# Shaping a nanobody against an archaeal Pcc1-like protein

The target is the Pcc1-like subunit of the KEOPS complex from a Thermoprotei archaeon. The binder is a 121-residue nanobody, numbered sequentially along its chain.

Target sequence: MHKVELAIEIPERKLLKSLYQSLQAECKAPVDRSGRNIVTVRIVNKNLLISITSKNISNLRAVTNTYLYLIYAALSTLEAVNKY

Starting binder: QVQLVESGGGLVQAGGSLRLSCTASGYTYSIFFMAWYRQAPGKERELVAAILSDGRTRYADSVKGRFTISRDNTKNTVSLQMDSLKPEDTAVYYCNALSFNRSTGRYYLFWGQGTQVTVSS

Folding the sequences together gives this model.
């Protein structure tokens, strides 16, 4: 099993919470029914932490890129970016 | 530490052009995406244009065909060419980036301080 943790510092608290909620909904969706990729999302201080575990490096890279793109997608629709 | 510095804002007449630039300062990092947002007084901040690490671009419907986002990876600079400007484009324009810092092993989501664009009729 291969593991990576992405740590994303987001000092704007409202934005951090909104991004967390968007990614948490994705993590809990039954998209990966095989159980081969395990993703958890949490907040620690100012950081959004995304832990990814996968059977092989190719899957790990693919899931990593998926979550980075989901941050981009969420930013294009989140009302939290409007506050500042 | 990464800082985003915007430039190129100003006052222009309708139909005119401006070019905004956003430079990410700091060393030992790479950009995953960069985007321009804008916010008019009393309005919500909205995405204007974005460019991802794989070269894909995205534009708000209201600016398609008039604005062009481009990237110079050698200088960590993203530019927004704004043509055929309308009074409705008047706003503060903010640069936003998701970057990876090789020294810390972390991603950082940064916003610039904003640059004013004013389009007179």
């Amino acid at each position: 099993m291969h593991k990576v943790e992405l740590a994303i510092e987001i000092p704007e608290r409202k934005l951090l919470k909104s991004l967390y909620q968007s990614l948490q909904a994705e993590c809990k969706a039954p998209v990966d029914r095989s159980g081969r990729n395990i993703v958890t999302v949490r907040i620690v201080n100012k950081n959004l932490l995304i832990s990814i575990t996968s059977k092989n490096i190719s899957n790990l890279r693919a899931v990593t890129n998926t979550y980075l793109y989901l941050i981009y997608a969420a930013l294009s629709t989140l009302e939290a970016v409007n506050k500042y | 530490q990464v800082q985003l510095v915007e430039s190129g804002g100003g006052l222009v007449q309708a139909g005119g052009s401006l070019r905004l630039s956003c430079t990410a300062s700091g060393y030992t990092y790479s950009i995953f995406f960069m985007a321009w947002y804008r916010q008019a007084p009393g309005k919500e901040r909205e995405l204007v244009a974005a460019i991802l690490s794989d070269g894909r671009t995205r534009y708000a419907d209201s600016v398609k065909g008039r604005f062009t986002i481009s990237r110079d990876n050698t200088k960590n600079t993203v530019s927004l060419q704004m043509d055929s400007l309308k009074p409705e484009d008047t706003a503060v324009y903010y640069c936003n980036a998701l970057s990876f810092n090789r020294s810390t092993g972390r991603y950082y989501l940064f916003w610039g301080q904003g640059t004013q664009v004013t389009v007179s009729s």

The site has two parts. A target helix offers Leu68, Tyr69, Tyr72 and Leu75 to the binder, chiefly to its CDR1 and CDR2 loops and framework. Nearby, the binder's CDR3 forms backbone hydrogen bonds with a target strand at Ala7 and Glu9.

All structures and outcomes here come from computer modelling, and real binding may differ. Each round tests two swaps together against the baseline, the best design so far.

## Round 1: S53G and R58Y

In the binder's CDR2, Ser53 has no lasting contact, while Arg58 rests against target Tyr72. Are S53G and R58Y an upgrade over the baseline?

Prediction: No, a large downgrade. The model finds no reliable binding arrangement. Glycine may loosen the loop, or a rigid ring may fit poorly where flexible arginine lay.

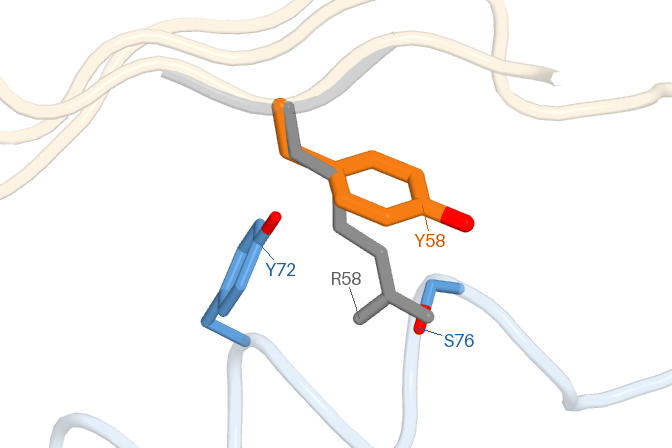
R58Y is overlaid on the earlier pose near Tyr72 and Ser76, with the old side chain gray, the new one orange and target residues blue. Here and below, any dashes link polar atoms that lie close in one sampled model; the description keeps to bonds found in a majority of the models.

## Round 2: L52I and Y108G

Binder Leu52 in CDR2 packs against target Tyr69 and Tyr72, and Tyr108 in CDR3 against target Glu9. Is the effect of L52I with Y108G on affinity enhancing, neutral or detrimental?

Prediction: Strongly detrimental. No convincing complex emerges. Glycine is a poor strand former and could weaken CDR3's backbone pairing, though the reshaped side chain at 52 may contribute.

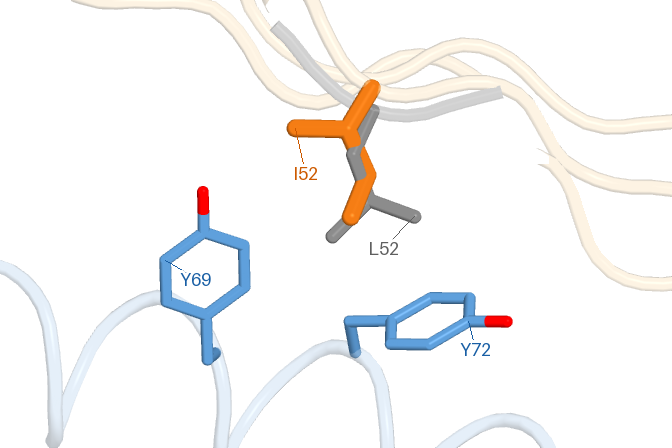
L52I is overlaid on the earlier pose beside target Tyr69 and Tyr72.

## Round 3: S53E and S99V

Neither binder Ser53 in CDR2 nor Ser99 in CDR3 touches the target consistently. Is binding tighter or looser after S53E and S99V?

Prediction: Tighter, and both swaps enter the baseline. The longer Glu53 reaches target Tyr69 and forms a hydrogen bond. Val99 makes no regular contact but might steady CDR3, so the credit cannot be divided.

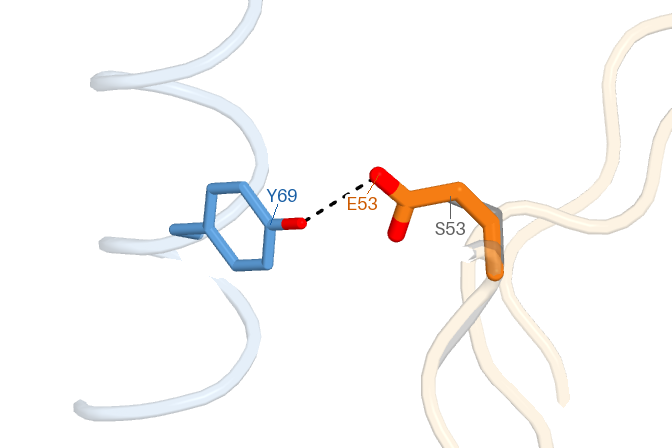
S53E is shown with target Tyr69.

## Round 4: L52I and N96T

Binder Leu52 lies against target Tyr69 and Tyr72, while Asn96, at the base of CDR3, grazes target Leu75. What happens to binding with L52I and N96T?

Prediction: It probably deteriorates. Ile52 keeps both tyrosine contacts, and Thr96 loses the faint touch on Leu75, which hardly explains the decline. Since L52I permits a complex here, Y108G may have contributed to round 2's collapse.

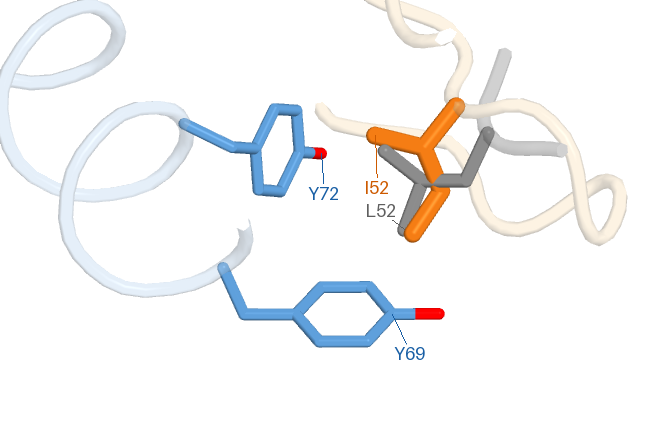
L52I is shown with target Tyr69 and Tyr72.

## Round 5: F33P and Y108F

Binder Phe33 in CDR1 covers target Ile71, Tyr72 and Leu75, and binder Tyr108 leans on target Glu9. Do F33P and Y108F upgrade the baseline?

Prediction: No, they are a steep downgrade. The binder has no dependable placement. Y108F removes only a hydroxyl, so the likelier cause is proline, which gives up a broad hydrophobic surface and constrains the backbone.

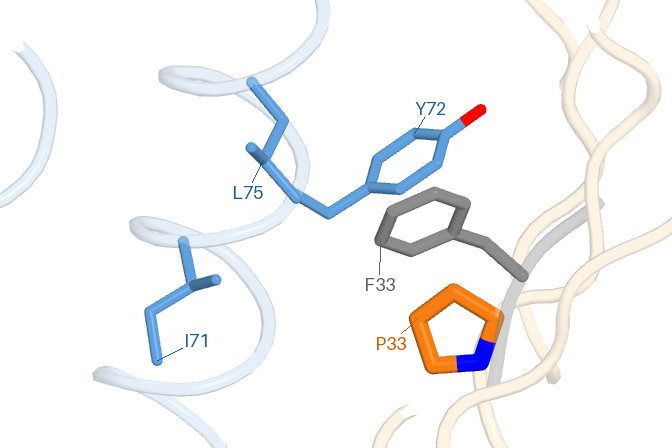
F33P is shown with target Ile71, Tyr72 and Leu75.

## Round 6: R56S and L98F

Binder Arg56 in CDR2 brushes target Tyr69, and Leu98 in CDR3 packs against target Leu68. How should we classify the effect of R56S and L98F on affinity?

Prediction: Highly detrimental. The docking becomes uncertain. Phenylalanine may crowd the helix, or Arg56 may matter more than its light contact suggests.

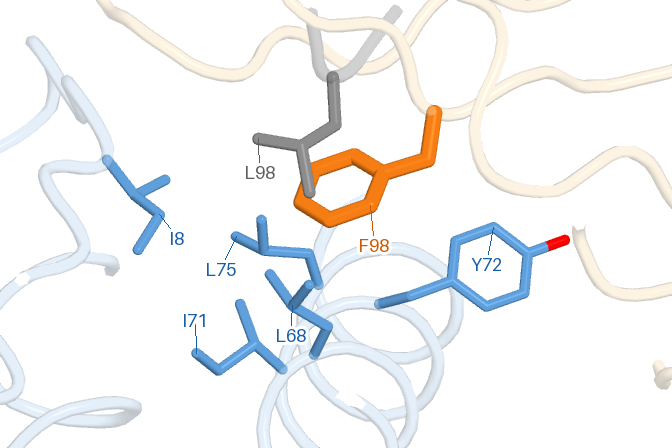
L98F is shown among target Ile8, Leu68, Ile71, Tyr72 and Leu75.

## Round 7: F33R and L52V

Binder Phe33 and Leu52 share target Tyr72; the first also meets Ile71 and Leu75, the second Tyr69. Do F33R and L52V make binding tighter or looser?

Prediction: Much looser. No trustworthy pose remains. Arginine brings charge to a greasy patch and valine shortens the reach toward the tyrosines, so both plausibly erode packing on the helix.

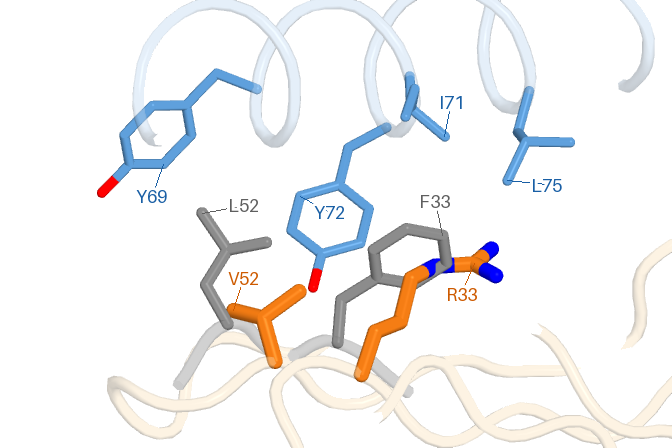
F33R and L52V are shown with target Tyr69, Ile71, Tyr72 and Leu75.

## Round 8: G105N and Y108E

In the binder's CDR3, Gly105 has no regular partner and Tyr108 packs against target Glu9. What becomes of binding with G105N and Y108E?

Prediction: It probably improves, and both swaps are kept. Asn105 makes no steady contact and Glu108 only skims target Ala7, but the binder shifts. Its Arg58, Arg106 and Tyr107 gain contacts with target Ser76, Glu5 and Val4, respectively. Binder Phe33 leaves target Leu75, Tyr107 leaves Ile8, and Asp54 loses a hydrogen bond to Tyr69. The benefit seems to lie in this repositioning, with CDR3 sliding along the strand.

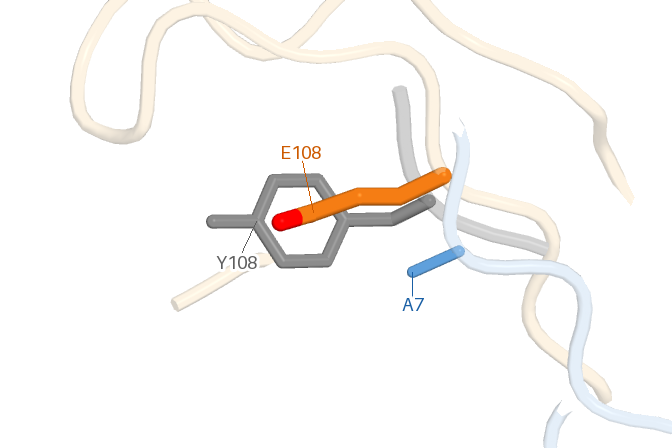
Y108E is shown near target Ala7, with the old binder overlaid on the new pose.

## Round 9: R56I and Y107L

Binder Arg56 now hydrogen-bonds to target Tyr69. Binder Tyr107 packs against target Val4, Leu6, Thr64 and Leu68, and its backbone pairs with Glu5 and Ala7. Are R56I and Y107L an upgrade?

Prediction: No, a major downgrade. The model cannot place the binder with confidence. Isoleucine cannot make arginine's hydrogen bond, and leucine may span strand and helix less well than tyrosine.

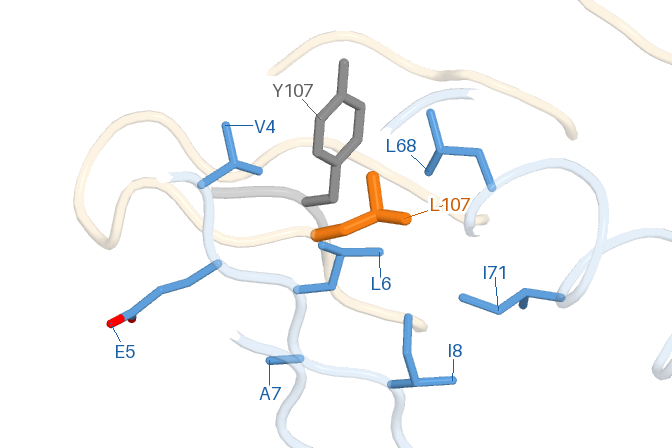
Y107L is overlaid on the earlier pose near target residues including Val4, Leu6, Ile8 and Leu68.

## Round 10: R58N and L109V

Binder Arg58 packs against target Ser76 and hydrogen-bonds to its backbone. Leu109 in CDR3 touches target Ile8 and pairs backbones with Ala7 and Glu9. Are R58N and L109V enhancing, neutral or detrimental to affinity?

Prediction: Severely detrimental. Asn58 merely brushes Tyr72 and Ser76. Val109 keeps Ile8 and Ala7 but loses the Glu9 bond, and binder Arg106 leaves Ala7. The shorter side chains apparently weaken the hold on both helix and strand.

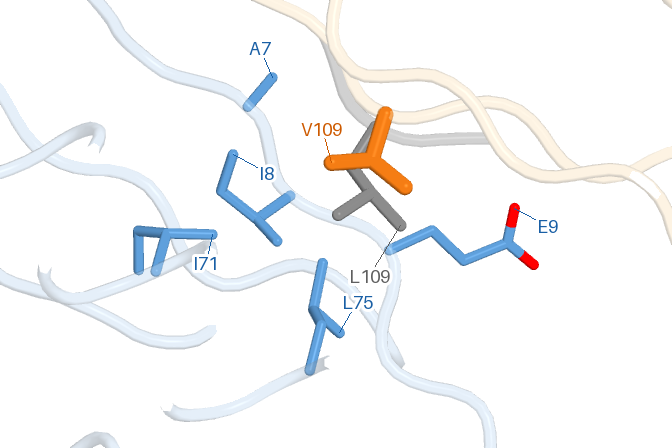
L109V is shown with target Ala7, Ile8, Glu9, Ile71 and Leu75.

## Round 11: L52W and Y107I

Binder Leu52 sits on target Tyr69 and Tyr72, while Tyr107 bridges the target's strand and helix. Is binding tighter or looser with L52W and Y107I?

Prediction: Far looser. The binder adopts a different pose. Trp52 packs against target Tyr72 and hydrogen-bonds to Ser76. Ile107 abandons the strand, touching Ala74 and Leu78 and bonding through its backbone to Ser22. These new contacts seem a poor substitute for strand pairing.

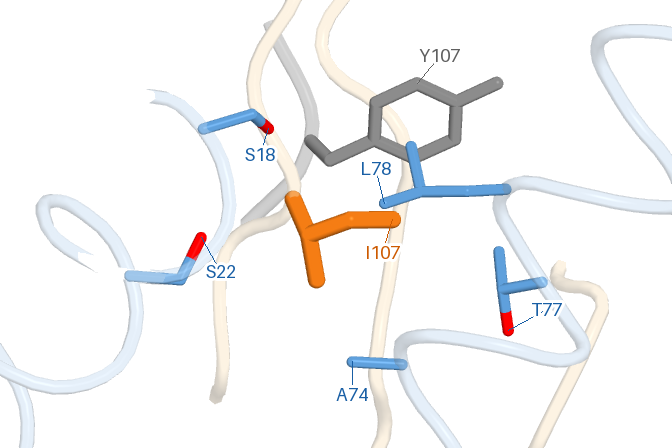
Y107I is shown near target residues including Ser22, Ala74 and Leu78, with the old binder overlaid on the new pose.

## Round 12: E53N and T57A

In the current pose, neither Glu53 nor Thr57 of the binder's CDR2 has a steady target contact. What happens to binding with E53N and T57A?

Prediction: It probably stays level, so the baseline stands. Asn53 and Ala57 also stay clear of the target. Whatever Glu53 offered in round 3, its charge appears dispensable in this pose.

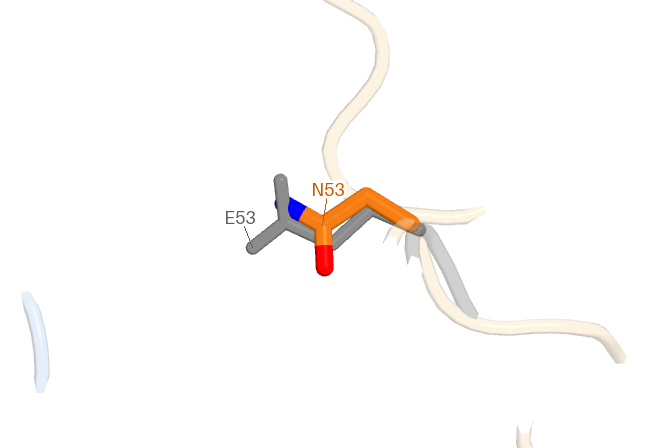
E53N is shown with no target residue near enough to draw.

## Round 13: L98D and Y107G

Binder Leu98 and Tyr107 both touch target Leu68, and Tyr107 also lies along the strand. Are L98D and Y107G an upgrade over the baseline?

Prediction: No, a substantial downgrade. No credible pose is found. Aspartate puts a charge beside a hydrophobic residue, and glycine removes the bridging ring entirely; either could undo the interface.

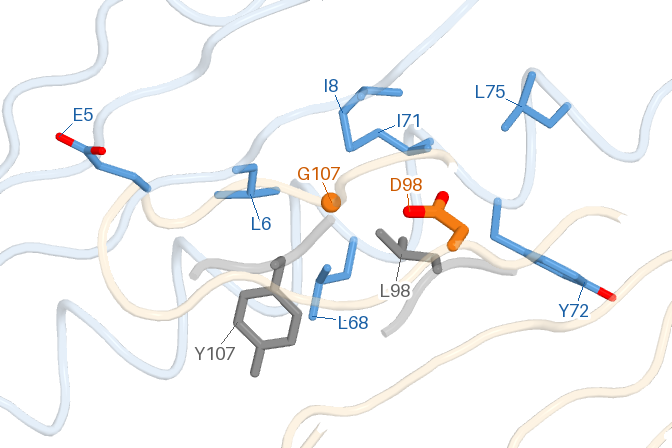
L98D and Y107G are overlaid on the earlier pose near target residues including Leu6, Ile8, Leu68 and Ile71.

## Round 14: F32E and Y107R

Binder Phe32 in CDR1 packs against target Leu68 and Tyr69, and Tyr107 against Val4, Leu6, Thr64 and Leu68. How do we classify the effect of F32E and Y107R on affinity?

Prediction: Markedly detrimental. The complex is no longer well defined. Both swaps bring charges close to Leu68, where shedding their surrounding water would probably be costly.

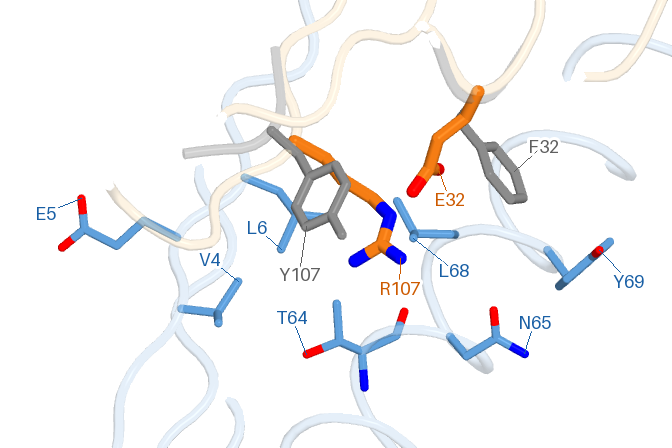
F32E and Y107R are overlaid on the earlier pose near target residues including Val4, Leu6, Leu68 and Tyr69.

## Round 15: R106G and Y107F

Binder Arg106 in CDR3 lies across target Glu5 and Ala7, next to Tyr107 and its backbone bonds to those residues. Do R106G and Y107F tighten or loosen binding?

Prediction: They loosen it greatly. The model settles on no reliable pose even though the ring survives. Tyrosine's hydroxyl may matter, or glycine may leave this stretch too flexible to pair with the strand.

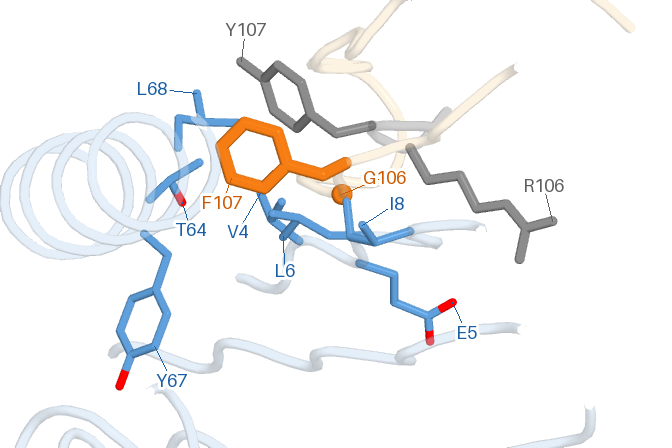
R106G and Y107F are overlaid on the earlier pose near target residues including Val4, Glu5, Leu6 and Leu68.

## Round 16: A50N and R106K

Binder Ala50 in CDR2 touches target Tyr72, and Arg106 rests on target Glu5 and Ala7. How does binding respond to A50N and R106K?

Prediction: It probably holds level, and neither swap is kept. Asn50 retains the packing and adds hydrogen bonds to Tyr72 and Ser76, while Lys106 keeps only Glu5. Binder Leu98 leaves target Leu68, and Leu109 loses its backbone bond to Glu9. Gains and losses may cancel.

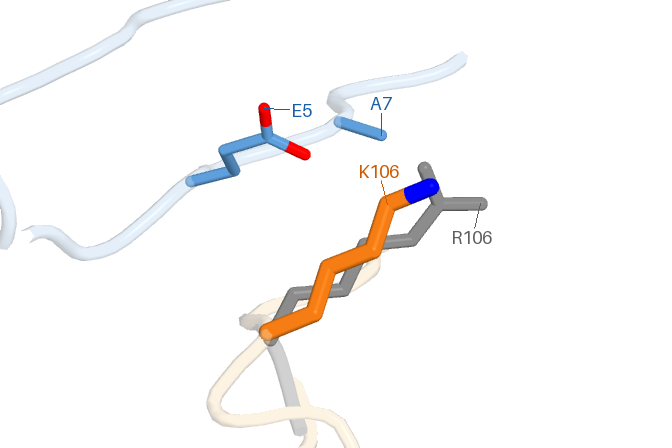
R106K is shown with target Glu5 and Ala7.

## Round 17: F32G and L109Y

Binder Phe32 packs against target Leu68 and Tyr69. Binder Leu109 touches target Ile8 and pairs backbones with Ala7 and Glu9. Are F32G and L109Y an upgrade?

Prediction: Yes, an upgrade, and both join the baseline. Gly32 makes no lasting contact, but Tyr109 packs against target Ile10, Leu15, Leu75 and Glu79 and hydrogen-bonds to Glu79. The pose shifts: binder Phe33 regains Leu75, and framework Arg45 forms a salt bridge with Glu79 and a hydrogen bond to its backbone.

In exchange, binder Tyr37 and Arg56 lose hydrogen bonds to target Leu75 and Tyr69, and Leu47 leaves Ser76. Tyrosine seems suited to a hydrophobic hollow with an acidic rim, though removing Phe32 may be what permits the move.

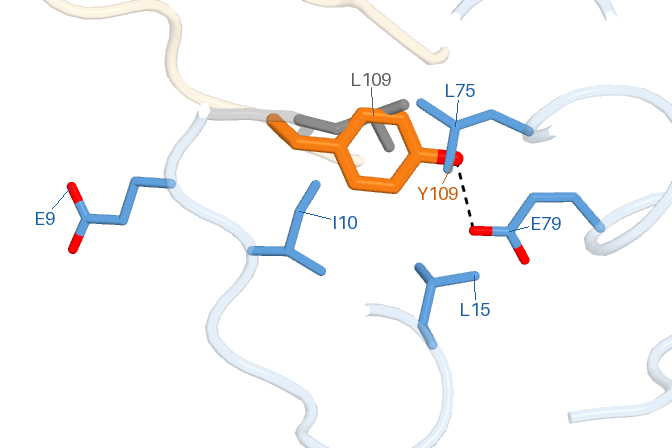
L109Y is shown with target Glu9, Ile10, Leu15, Leu75 and Glu79, with the old binder overlaid on the new pose.

## Round 18: L52D and N105T

Binder Leu52 still packs against target Tyr69 and Tyr72, while Asn105 grazes target Ala7. Is the effect of L52D and N105T on affinity enhancing, neutral or detrimental?

Prediction: Deeply detrimental. The binder's position becomes uncertain. Charged aspartate is probably a poor partner for two aromatic faces, although threonine could also disturb CDR3.

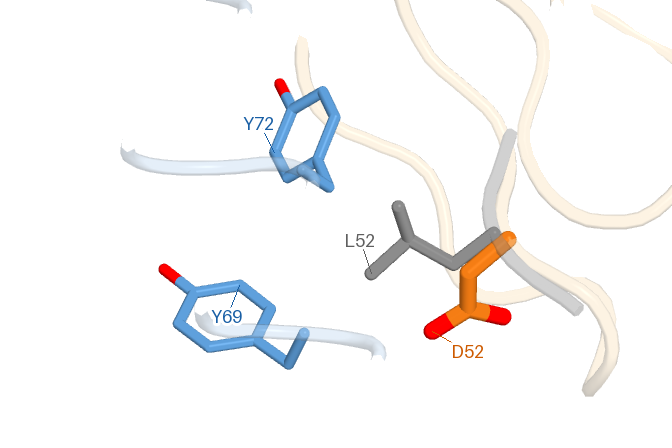
L52D is overlaid on the earlier pose beside target Tyr69 and Tyr72.

## Round 19: E53F and R56I

Binder Glu53 lightly touches target Leu68, and Arg56 just reaches target Tyr69. Is binding tighter or looser after E53F and R56I?

Prediction: Much looser. No dependable complex forms, which such faint contacts do not explain. Two hydrophobic replacements may unsettle a loop that prefers polar residues here.

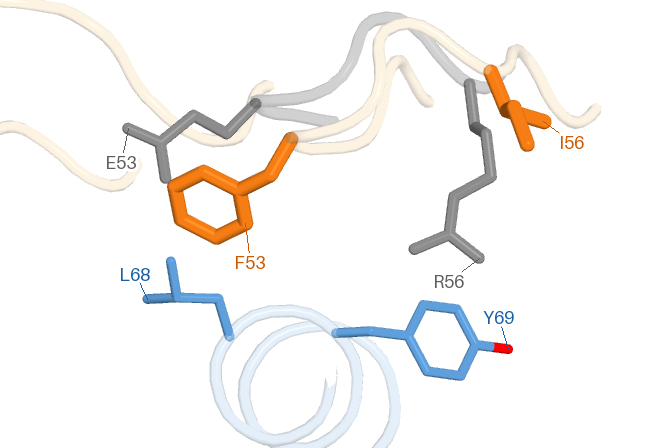
E53F and R56I are overlaid on the earlier pose near target Leu68 and Tyr69.

## What this target wants from a binder

The best design comes from round 17 and carries F32G, S53E, S99V, G105N, Y108E and L109Y. It is predicted to bind far better than the start, with a confidently modelled interface.

Final binder: QVQLVESGGGLVQAGGSLRLSCTASGYTYSIGFMAWYRQAPGKERELVAAILEDGRTRYADSVKGRFTISRDNTKNTVSLQMDSLKPEDTAVYYCNALVFNRSTNRYEYFWGQGTQVTVSS

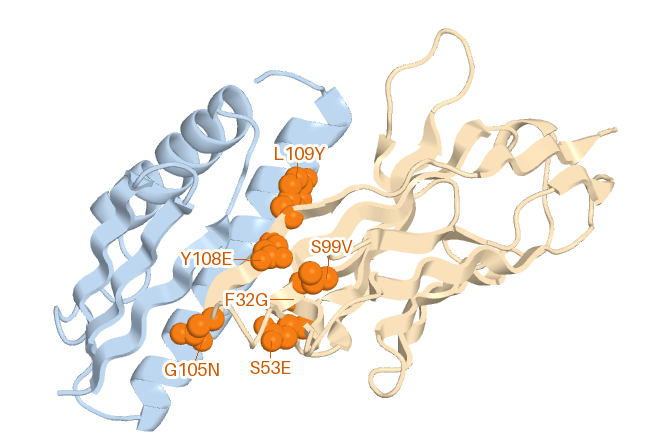
The final complex shows the target in pale blue, the binder in pale orange and the side chains that differ from the start as orange spheres.

On the target helix, the predictions favor hydrophobic cover: binder Phe33 against Tyr72 and Leu75, and Leu52 against Tyr69 and Tyr72, with Ala50 and Arg58 also meeting Tyr72. Along the strand, they favor binder Tyr107, pairing backbones with Ala7 and Glu9 while packing against Ile8 and Leu68. Beside it, a long basic residue suits position 106, where arginine hydrogen-bonds to target Asn47.

They also favor tyrosine at binder position 109, with its ring among target Ile10, Leu15 and Leu75. Target Glu79 gathers polar bonds from Tyr109 and from framework Arg45 and Trp111. Position 32 needs no side chain in this pose, and 53 accommodates a polar one. Glu108 sits near the like charge of target Glu9, so it is no obvious asset in itself.

The predictions argue against bringing charge onto the hydrophobic helix face or loosening CDR3's strand-pairing segment. Every variant replacing binder Phe33, Leu52, Arg56, Arg58, Leu98 or Tyr107 fares worse in the model. Because the swaps come in pairs, these are positions to treat cautiously rather than individually proven requirements.